The target is a restriction endonuclease type IV Mrr domain-containing protein, or one domain of it: MADREKIKAFVQDVLGCGCAEEVFKVIELRHKRKGDVKYDRINIGNRLLVYVLRADDPAFIGEELPGMLSEGLKERDSGGFNRFRLVLATGVPSAGVAATNAYKATGLADDRLFLHVVHPAQIKF

The starting binder is a nanobody of 118 residues: QVQLQESGGGLVQAGGSLRLSCAGSGRTFSLMAMAWFRQAPGKEREFVSSIVWRSGFTVYRDSVKGRFTIARDNAANAVYLQMNSLKPEDTAVYYCAAVDRRSYDLYWGQGTQVTVSS

Co-folded model of the target and the binder:
């Protein structure tokens, strides 16, 4: 229950979502895994899909991020979500560099996909 | 320091094929990912294809899927783009890009011209 308000605050304040208040009536969090990658799957109002990855190893992130982006894009499109946001939570600067450059090199970007690199302290849930 | 060199460009008739190559020249260079982009005159640079080096995970721009194949050659430390069923709209300068495994920096080649005549 406390997690709902923390998730909403994160989406609004850290991710910058301008979602209407009624969209936040649905907030679902699931802890998921794809192979060796653990992530939180967040559904906001059946309109915003968010994956949160917590990882510090730049090689792991650079190698696994393209697959995670592809997974989220597939779910966004098949599930009817308007946007997909992939969040990498790391305190390691080189992990952020690896994520950003892997993202640029994958060609998966479109105008409804966003990569966020945030510090773990910005996530309260 | 990593330098990327493309080769294999040229003039080809529509329906023909070309194979582009891209290799890095640094001895300590290790590949995490490589990609092909292209830019036609007066247009923005656009993604063509990419490959994650270790896993082999590939991505293709929709308009080239089924016609182009990206492949790696571990022995040559190189990536190739096999371009089949070429169309005049494939005419562009093709650029190689790579993410280095050691620094995670993104590097660009100087480009190779591909011209497809009707």
């Amino acid at each position: 229950m406390a997690d709902r308000e923390k998730i909403k605050a994160f989406v609004q304040d850290v991710l910058g979502c301008g979602c209407a208040e009624e969209v936040f009536k649905v907030i679902e969090l699931r802890h998921k895994r794809k192979g060796d990658v653990k992530y939180d799957r967040i559904n906001i109002g059946n309109r915003l899909l968010v994956y949160v990855l917590r990882a510090d190893d730049p090689a792991f992130i650079g190698e696994e991020l393209p697959g995670m982006l592809s997974e989220g894009l597939k779910e966004r499109d098949s599930g009817g979500f308007n946007r997909f946001r992939l969040v990498l939570a790391t305190g390691v600067p080189s992990a952020g560099v690896a994520a950003t450059n892997a993202y640029k090199a994958t060609g998966l970007a479109d105008d409804r996909l966003f990569l966020h690199v945030v510090h773990p302290a910005q996530i309260k849930f | 320091q990593v330098q990327l060199q493309e080769s294999g460009g040229g003039l080809v008739q529509a329906g023909g094929s070309l194979r582009l190559s891209c290799a890095g020249s640094g001895r300590t260079f290790s590949l995490m990912a490589m990609a092909w982009f292209r830019q036609a005159p007066g247009k923005e640079r656009e993604f063509v294809s990419s490959i994650v080096w270790r896993s082999g995970f590939t991505v293709y721009r929709d308009s080239v899927k089924g016609r182009f194949t990206i492949a790696r050659d571990n022995a040559a430390n190189a990536v190739y783009l096999q371009m089949n069923s070429l169309k005049p709209e494939d005419t562009a300068v093709y650029y190689c890009a790579a993410v280095d495994r050691r620094s995670y920096d993104l590097y660009w080649g100087q480009g190779t011209q591909v011209t497809v005549s009707s």

The site is a mostly helical surface formed by two stretches of the target, Pro58 to Ser70 and Ser94 to Leu108. The binder meets it with its three CDR loops and part of its framework. Numbering is sequential along each chain and follows no antibody scheme. Every structure and binding effect described here is computed, not measured.

Each step modifies the best design so far, and its substitutions are carried forward only if the prediction improves.

## Step 1: S103L and Y104R

With S103L and Y104R, predicted binding weakens sharply. In CDR3, Ser103 only grazes target Val97, but Tyr104 lies against target Pro58, Ser94 and Ala98 and forms a backbone hydrogen bond to Asn101. The variant cannot be placed reliably on the target, perhaps because charged arginine is a poor replacement for a ring on this largely nonpolar patch.

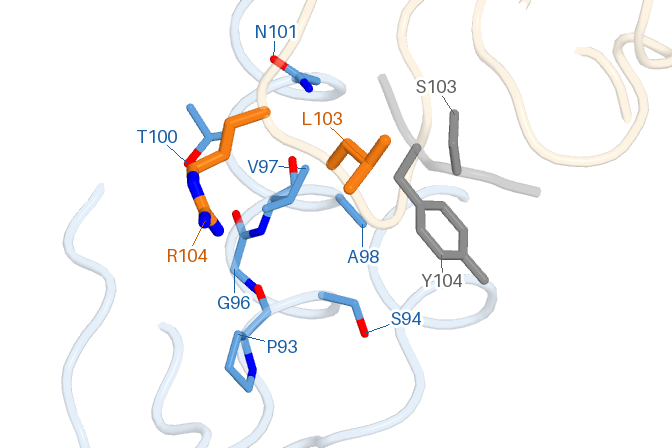
S103L and Y104R are overlaid on the earlier pose near target Ser94, Val97 and Ala98, with old side chains gray, new ones orange and target residues blue. Throughout, dashed lines are the polar contacts of just the one model drawn; only those that persist from model to model count as bonds in the text.

## Step 2: V99R and D105Y

V99R and D105Y make modelled binding deteriorate greatly. In CDR3, Val99 rests against target Asn101, while Asp105 skims target Val97 and Asn101. Both replacements are larger, so crowding may explain why no dependable binding mode emerges.

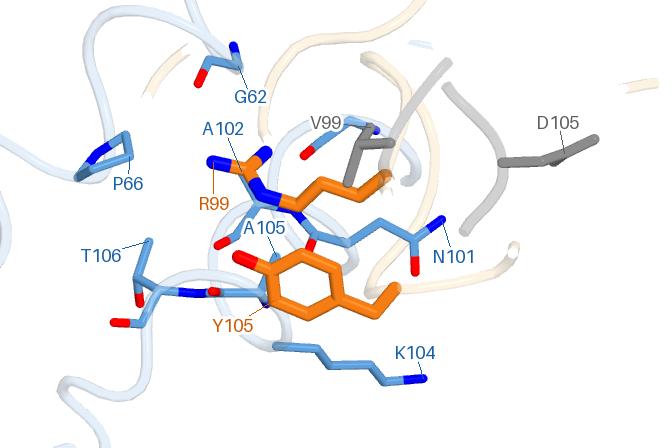
V99R and D105Y are overlaid on the earlier pose near target Ala98, Asn101 and Ala102.

## Step 3: M32V and F57Y

The binder bearing M32V and F57Y is predicted to fall far short of the best design so far. Met32 in CDR1 touches target Ala59 and Gly62, and Phe57 in CDR2 covers target Pro66, Gly67 and Ser70. Valine shortens one side chain and tyrosine adds a hydroxyl to the other, but the variant's placement is too uncertain to show which matters.

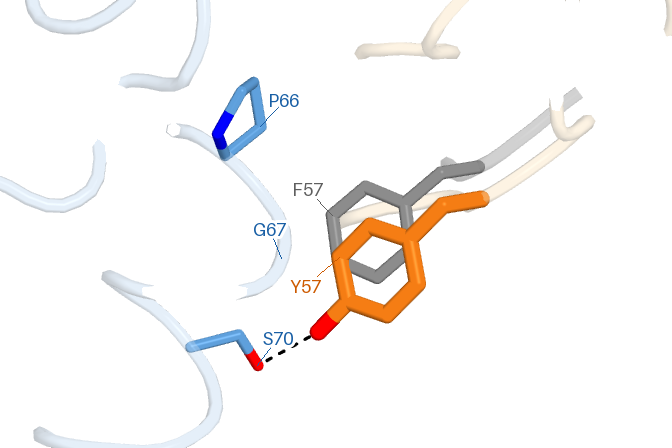
F57Y is shown beside target Pro66, Gly67 and Ser70.

## Step 4: V99Y and Y104L

Under V99Y and Y104L, computed binding suffers badly. The pair adds a bulky ring beside target Asn101 and removes one from target Pro58 and Ala98. No clear pose results, which suggests that these CDR3 positions cannot trade aliphatic and aromatic roles.

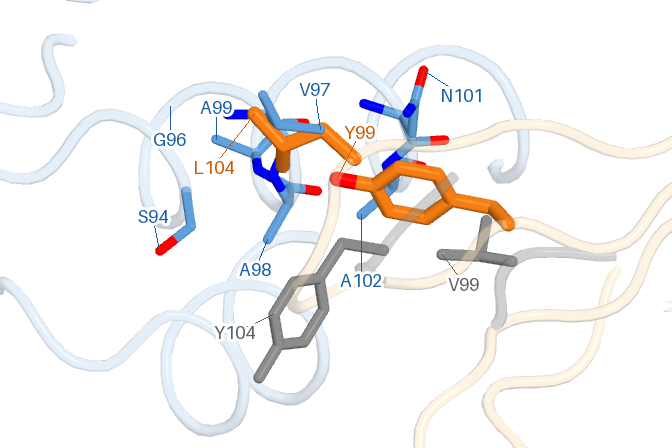
V99Y and Y104L are overlaid on the earlier pose near target Ser94, Ala98 and Asn101.

## Step 5: R54H and Y104I

With R54H and Y104I, predicted binding is much weaker. Arg54 in CDR2 forms a salt bridge with target Glu63, which the shorter, mostly neutral histidine is unlikely to preserve. Isoleucine also lacks the flat face of binder Tyr104. The new contacts remain undetermined.

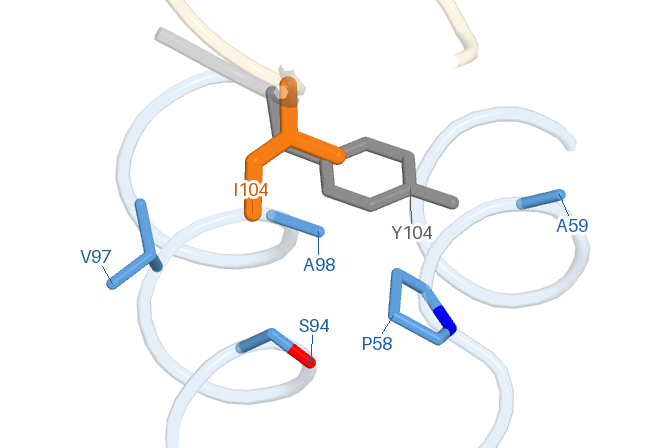
Y104I is shown beside target Pro58, Ser94 and Ala98.

## Step 6: V52R and R101H

V52R and R101H bring a steep decline in modelled binding. Val52 in CDR2 makes a nonpolar contact with target Pro66, and Arg101 in CDR3 pairs with the charge of target Glu63. The variant has no trustworthy pose, possibly because it buries a charge at the first position and loses a salt bridge at the second.

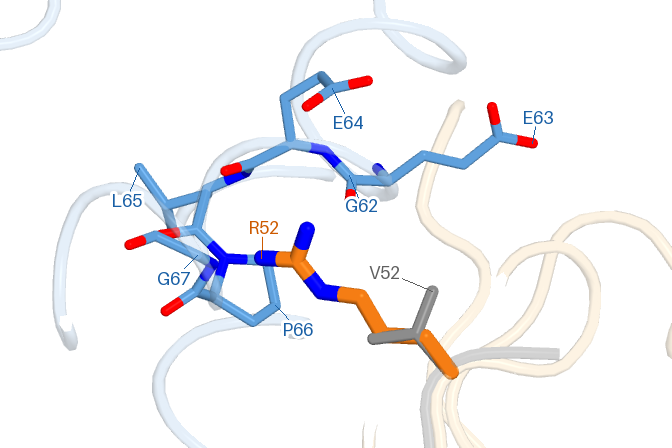
V52R is overlaid on the earlier pose near target Glu63 and Pro66.

## Step 7: S50W and V59I

The binder bearing S50W and V59I performs far worse in the prediction. In CDR2, Ser50 sits against target Thr106 and hydrogen bonds to its backbone, while Val59 touches target Leu108. The new arrangement is uncertain. Tryptophan may not fit where serine does, although the extra carbon of isoleucine could also contribute.

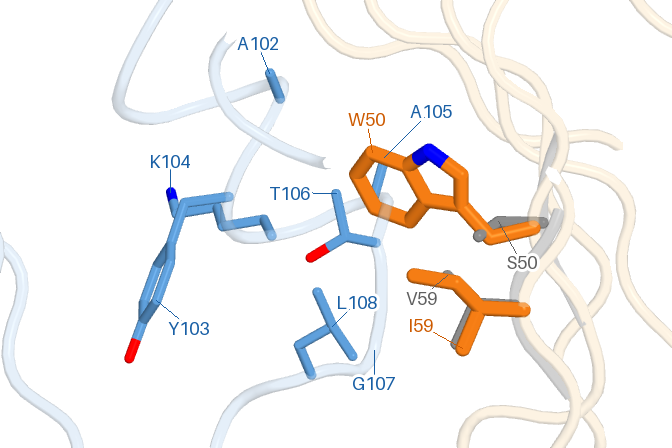
S50W and V59I are overlaid on the earlier pose near target Thr106, Gly107 and Leu108.

## Step 8: V52T and F57L

In the case of V52T and F57L, computed binding suffers heavily. Binder Thr52 keeps valine's contact with target Pro66, but brings a hydroxyl toward that nonpolar ring. Binder Leu57 also touches the proline, yet loses phenylalanine's reach to target Gly67 and Ser70. Either added polarity or reduced coverage could account for the loss.

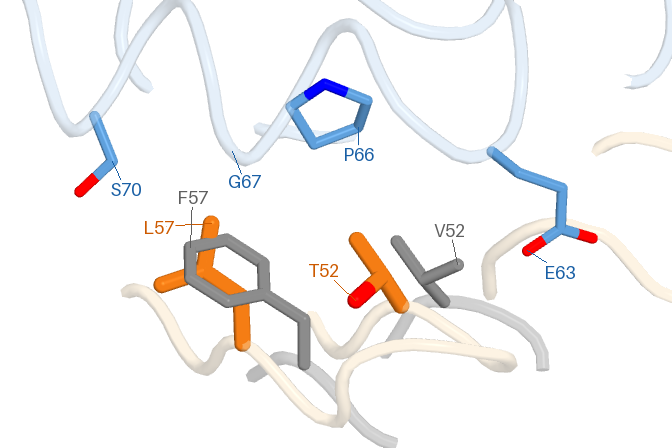
V52T and F57L are shown beside target Pro66, Gly67 and Ser70.

## Step 9: M32L and S103D

With M32L and S103D, predicted binding holds about steady. Binder Leu32 retains the contact with target Ala59 but not Gly62, and Asp103, like serine, only brushes target Val97. Leucine seems an adequate nonpolar replacement for methionine. Without a gain, the starting sequence remains the best design so far.

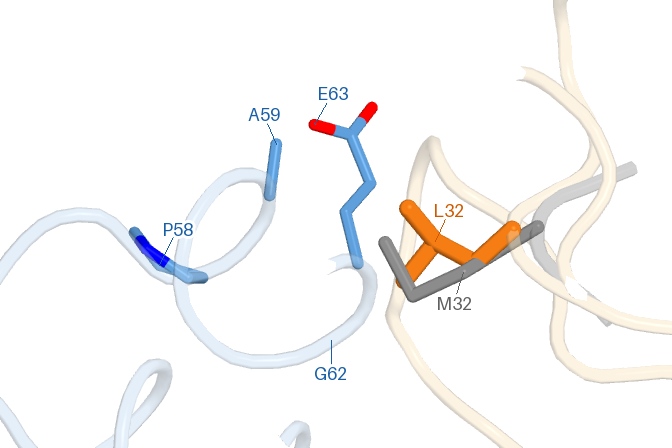
M32L is shown beside target Ala59, Gly62 and Glu63.

## Step 10: S50L and F57S

S50L and F57S make modelled binding deteriorate severely. Leucine has no hydroxyl to offer the backbone of target Thr106, and serine is probably too small to cover target Pro66, Gly67 and Ser70. There is no reliable pose to confirm either explanation.

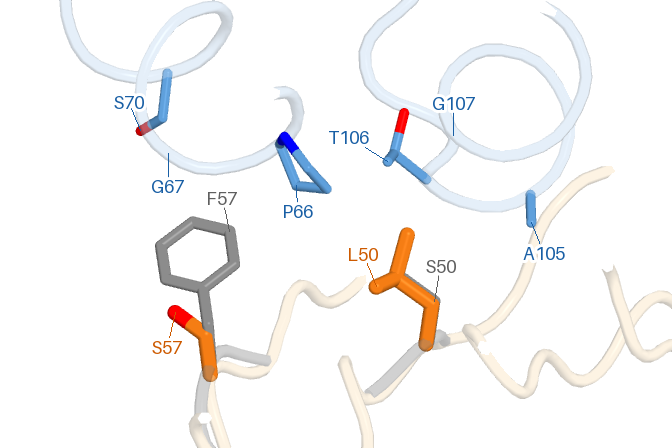
S50L and F57S are overlaid on the earlier pose near target Pro66, Ser70 and Thr106.

## Step 11: A35K and R54K

The binder bearing A35K and R54K is expected to bind far less well. Ala35 in CDR1 lightly touches target Ala105, where a long, charged lysine may find no room. At binder position 54, lysine keeps the charge but lacks arginine's reach and geometry for pairing with target Glu63. How the variant would sit is unclear.

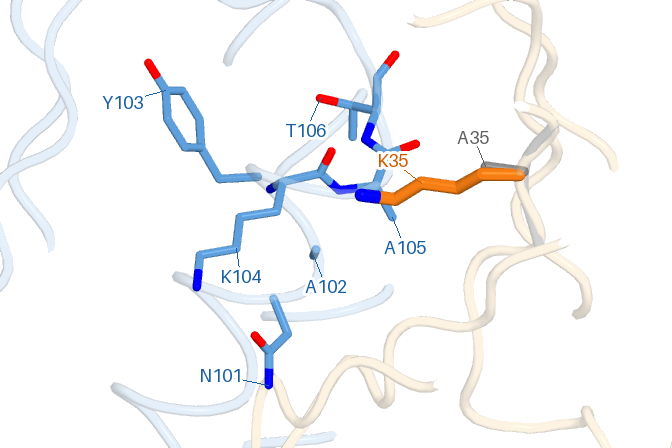
A35K is overlaid on the earlier pose near target Ala102, Ala105 and Thr106.

## Step 12: V99A and Y104H

Under V99A and Y104H, computed binding suffers greatly. Both CDR3 side chains shrink, one beside target Asn101 and the other over target Pro58 and Ala98. Lost nonpolar surface is a plausible cause, though no well-defined complex emerges.

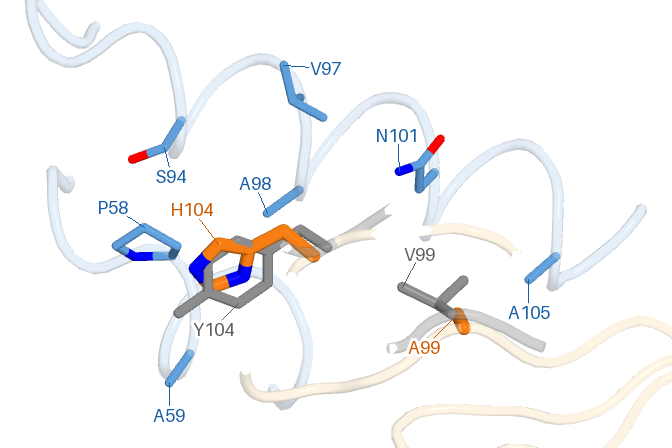
V99A and Y104H are shown beside target Pro58, Ala98 and Asn101.

## Step 13: S50Q and R54Y

With S50Q and R54Y, predicted binding drops steeply. Glutamine can form hydrogen bonds but may be too long to replace serine beside target Thr106, and tyrosine cannot form a salt bridge with target Glu63. The variant's orientation is unresolved, and the starting design stays in place.

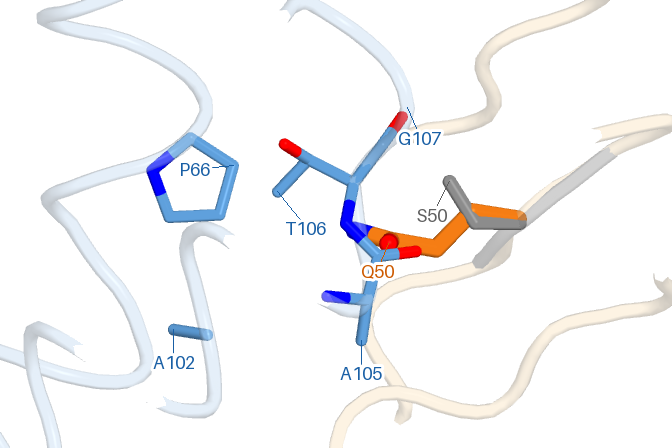
S50Q is overlaid on the earlier pose near target Ala105, Thr106 and Gly107.

## Step 14: W53I and D100G

W53I and D100G improve modelled binding over the best design so far. Neither position, in CDR2 and CDR3 respectively, touches the target consistently before or after, and binder Tyr104 loses its contact with target Ser94. The contacts therefore do not explain the gain, which might arise from loop shape or flexibility. Both substitutions are carried forward.

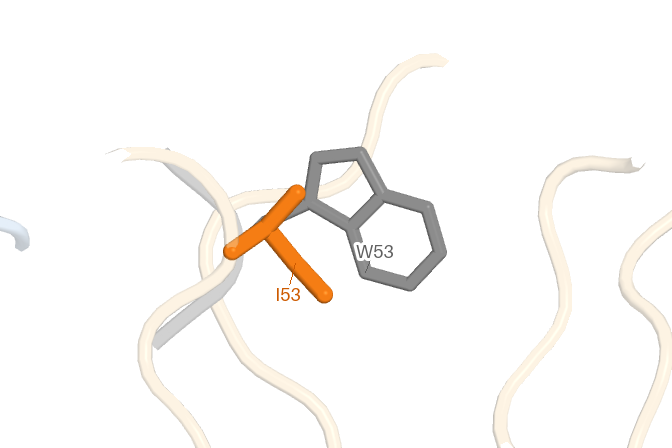
W53I is shown with no target residue near enough to be drawn.

## Step 15: M32S and R54S

The binder bearing M32S and R54S is predicted to trail the best design so far by a wide margin. Binder Met32 lies against target Ala59 and Gly62, and binder Arg54 against Glu63. Short serines probably cannot reach this helix, and the variant finds no convincing placement.

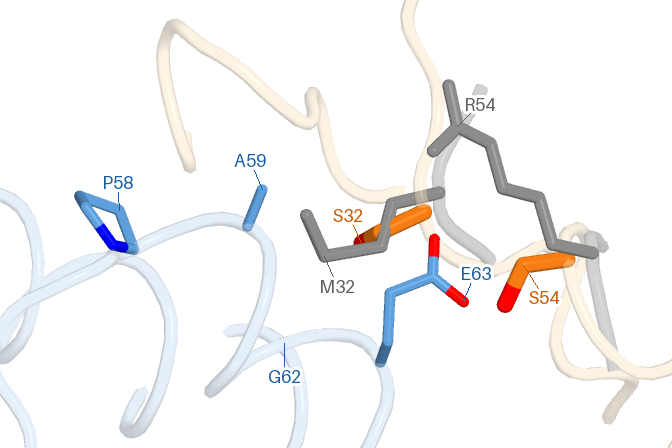
M32S and R54S are overlaid on the earlier pose near target Ala59, Gly62 and Glu63.

## Step 16: M32L and A33I

In the case of M32L and A33I, computed binding improves. In CDR1, Leu32 keeps target Ala59 and exchanges Gly62 for Glu63, while Ile33 reaches target Ala102, where alanine makes no lasting contact. Binder Tyr104 also regains target Ser94.

The neutral result of step 9 hints that the added nonpolar packing of Ile33 matters, but the other differences between those variants prevent a firm attribution. Both substitutions are carried forward.

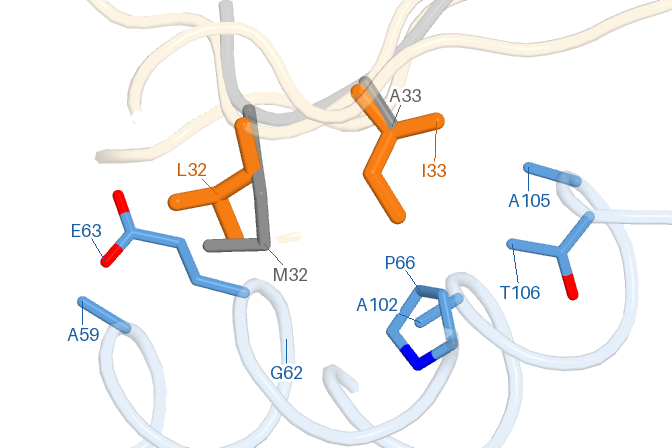
M32L and A33I are shown beside target Ala59, Glu63 and Ala102.

## Step 17: V52W and Y104W

With V52W and Y104W, predicted binding weakens severely. Binder Val52 now rests against target Glu63 and Pro66, and binder Tyr104 against Pro58, Ala59, Ser94 and Ala98. Tryptophan may overfill either space, although the new contacts cannot be established.

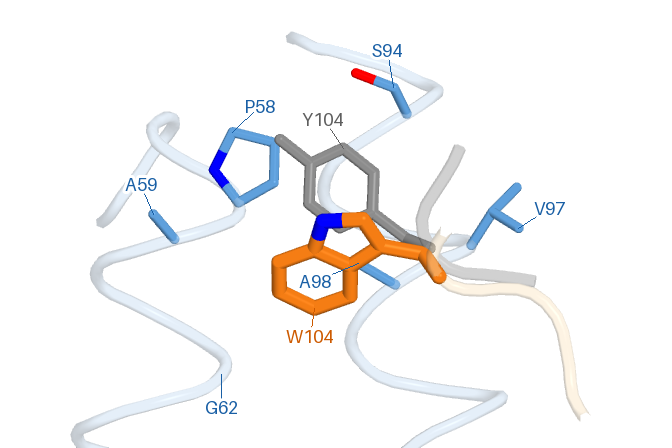
Y104W is shown beside target Pro58, Ala59, Ser94 and Ala98.

## Step 18: L32N and Y104F

L32N and Y104F leave modelled binding far below the best design so far. Polar Asn32 in the binder touches target Gly62 instead of Ala59 and Glu63. Binder Phe104 loses target Ser94 but keeps tyrosine's other contacts, including the backbone hydrogen bond to Asn101. Since step 14 improves despite losing the Ser94 contact, poorer packing at binder position 32 is a reasonable suspect, but the effects are not separated.

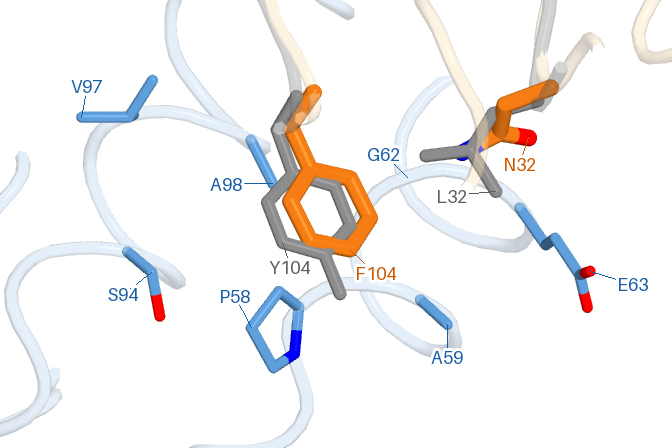
L32N and Y104F are shown beside target Ala59, Gly62, Glu63 and Ser94.

## The resulting design

The best design overall carries M32L, A33I, W53I and D100G: QVQLQESGGGLVQAGGSLRLSCAGSGRTFSLLIMAWFRQAPGKEREFVSSIVIRSGFTVYRDSVKGRFTIARDNAANAVYLQMNSLKPEDTAVYYCAAVGRRSYDLYWGQGTQVTVSS

It is predicted to bind far better than the starting design, and its interface is modelled with confidence.

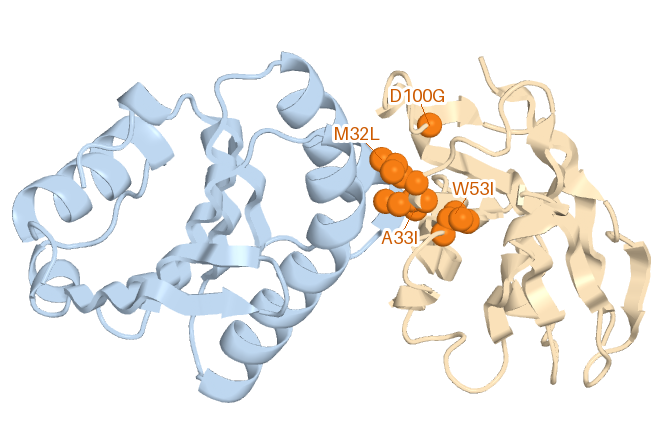
The final complex shows the target in pale blue and the binder in pale orange, with the substituted side chains as orange spheres.

## What the target wants

The predictions favor nonpolar side chains matched in size to a surface rich in alanine, glycine and proline. Because every step changes two residues, the preferences of single positions are inferences.

Aromatic rings cover the broad patches: binder Tyr104 over target Pro58, Ala59, Ser94 and Ala98, and binder Phe57 over target Pro66, Gly67 and Ser70. Aliphatic binder residues fill in around them, with Leu32 at target Ala59, Ile33 at Ala102, Val52 at Pro66, Val59 at Leu108 and Val99 at Asn101. Binder Arg54 and Arg101 supply the long, positive side chains that pair with target Glu63. Binder Phe37, Phe47 and Leu106 add packing along target Asn101 to Gly107, though no step tests them.

The predictions favor keeping binder positions 35 and 50 small, even though Ser50 is not among the main contacts of the final model. They disfavor variants that add bulk at binder positions 52 or 99, put polar residues at 32, or replace Phe57, Tyr104 or either of those arginines, even with close relatives. The predicted gains come with those residues intact and with changes beside them, in CDR1 packing and at loop positions that make no regular contact with the target.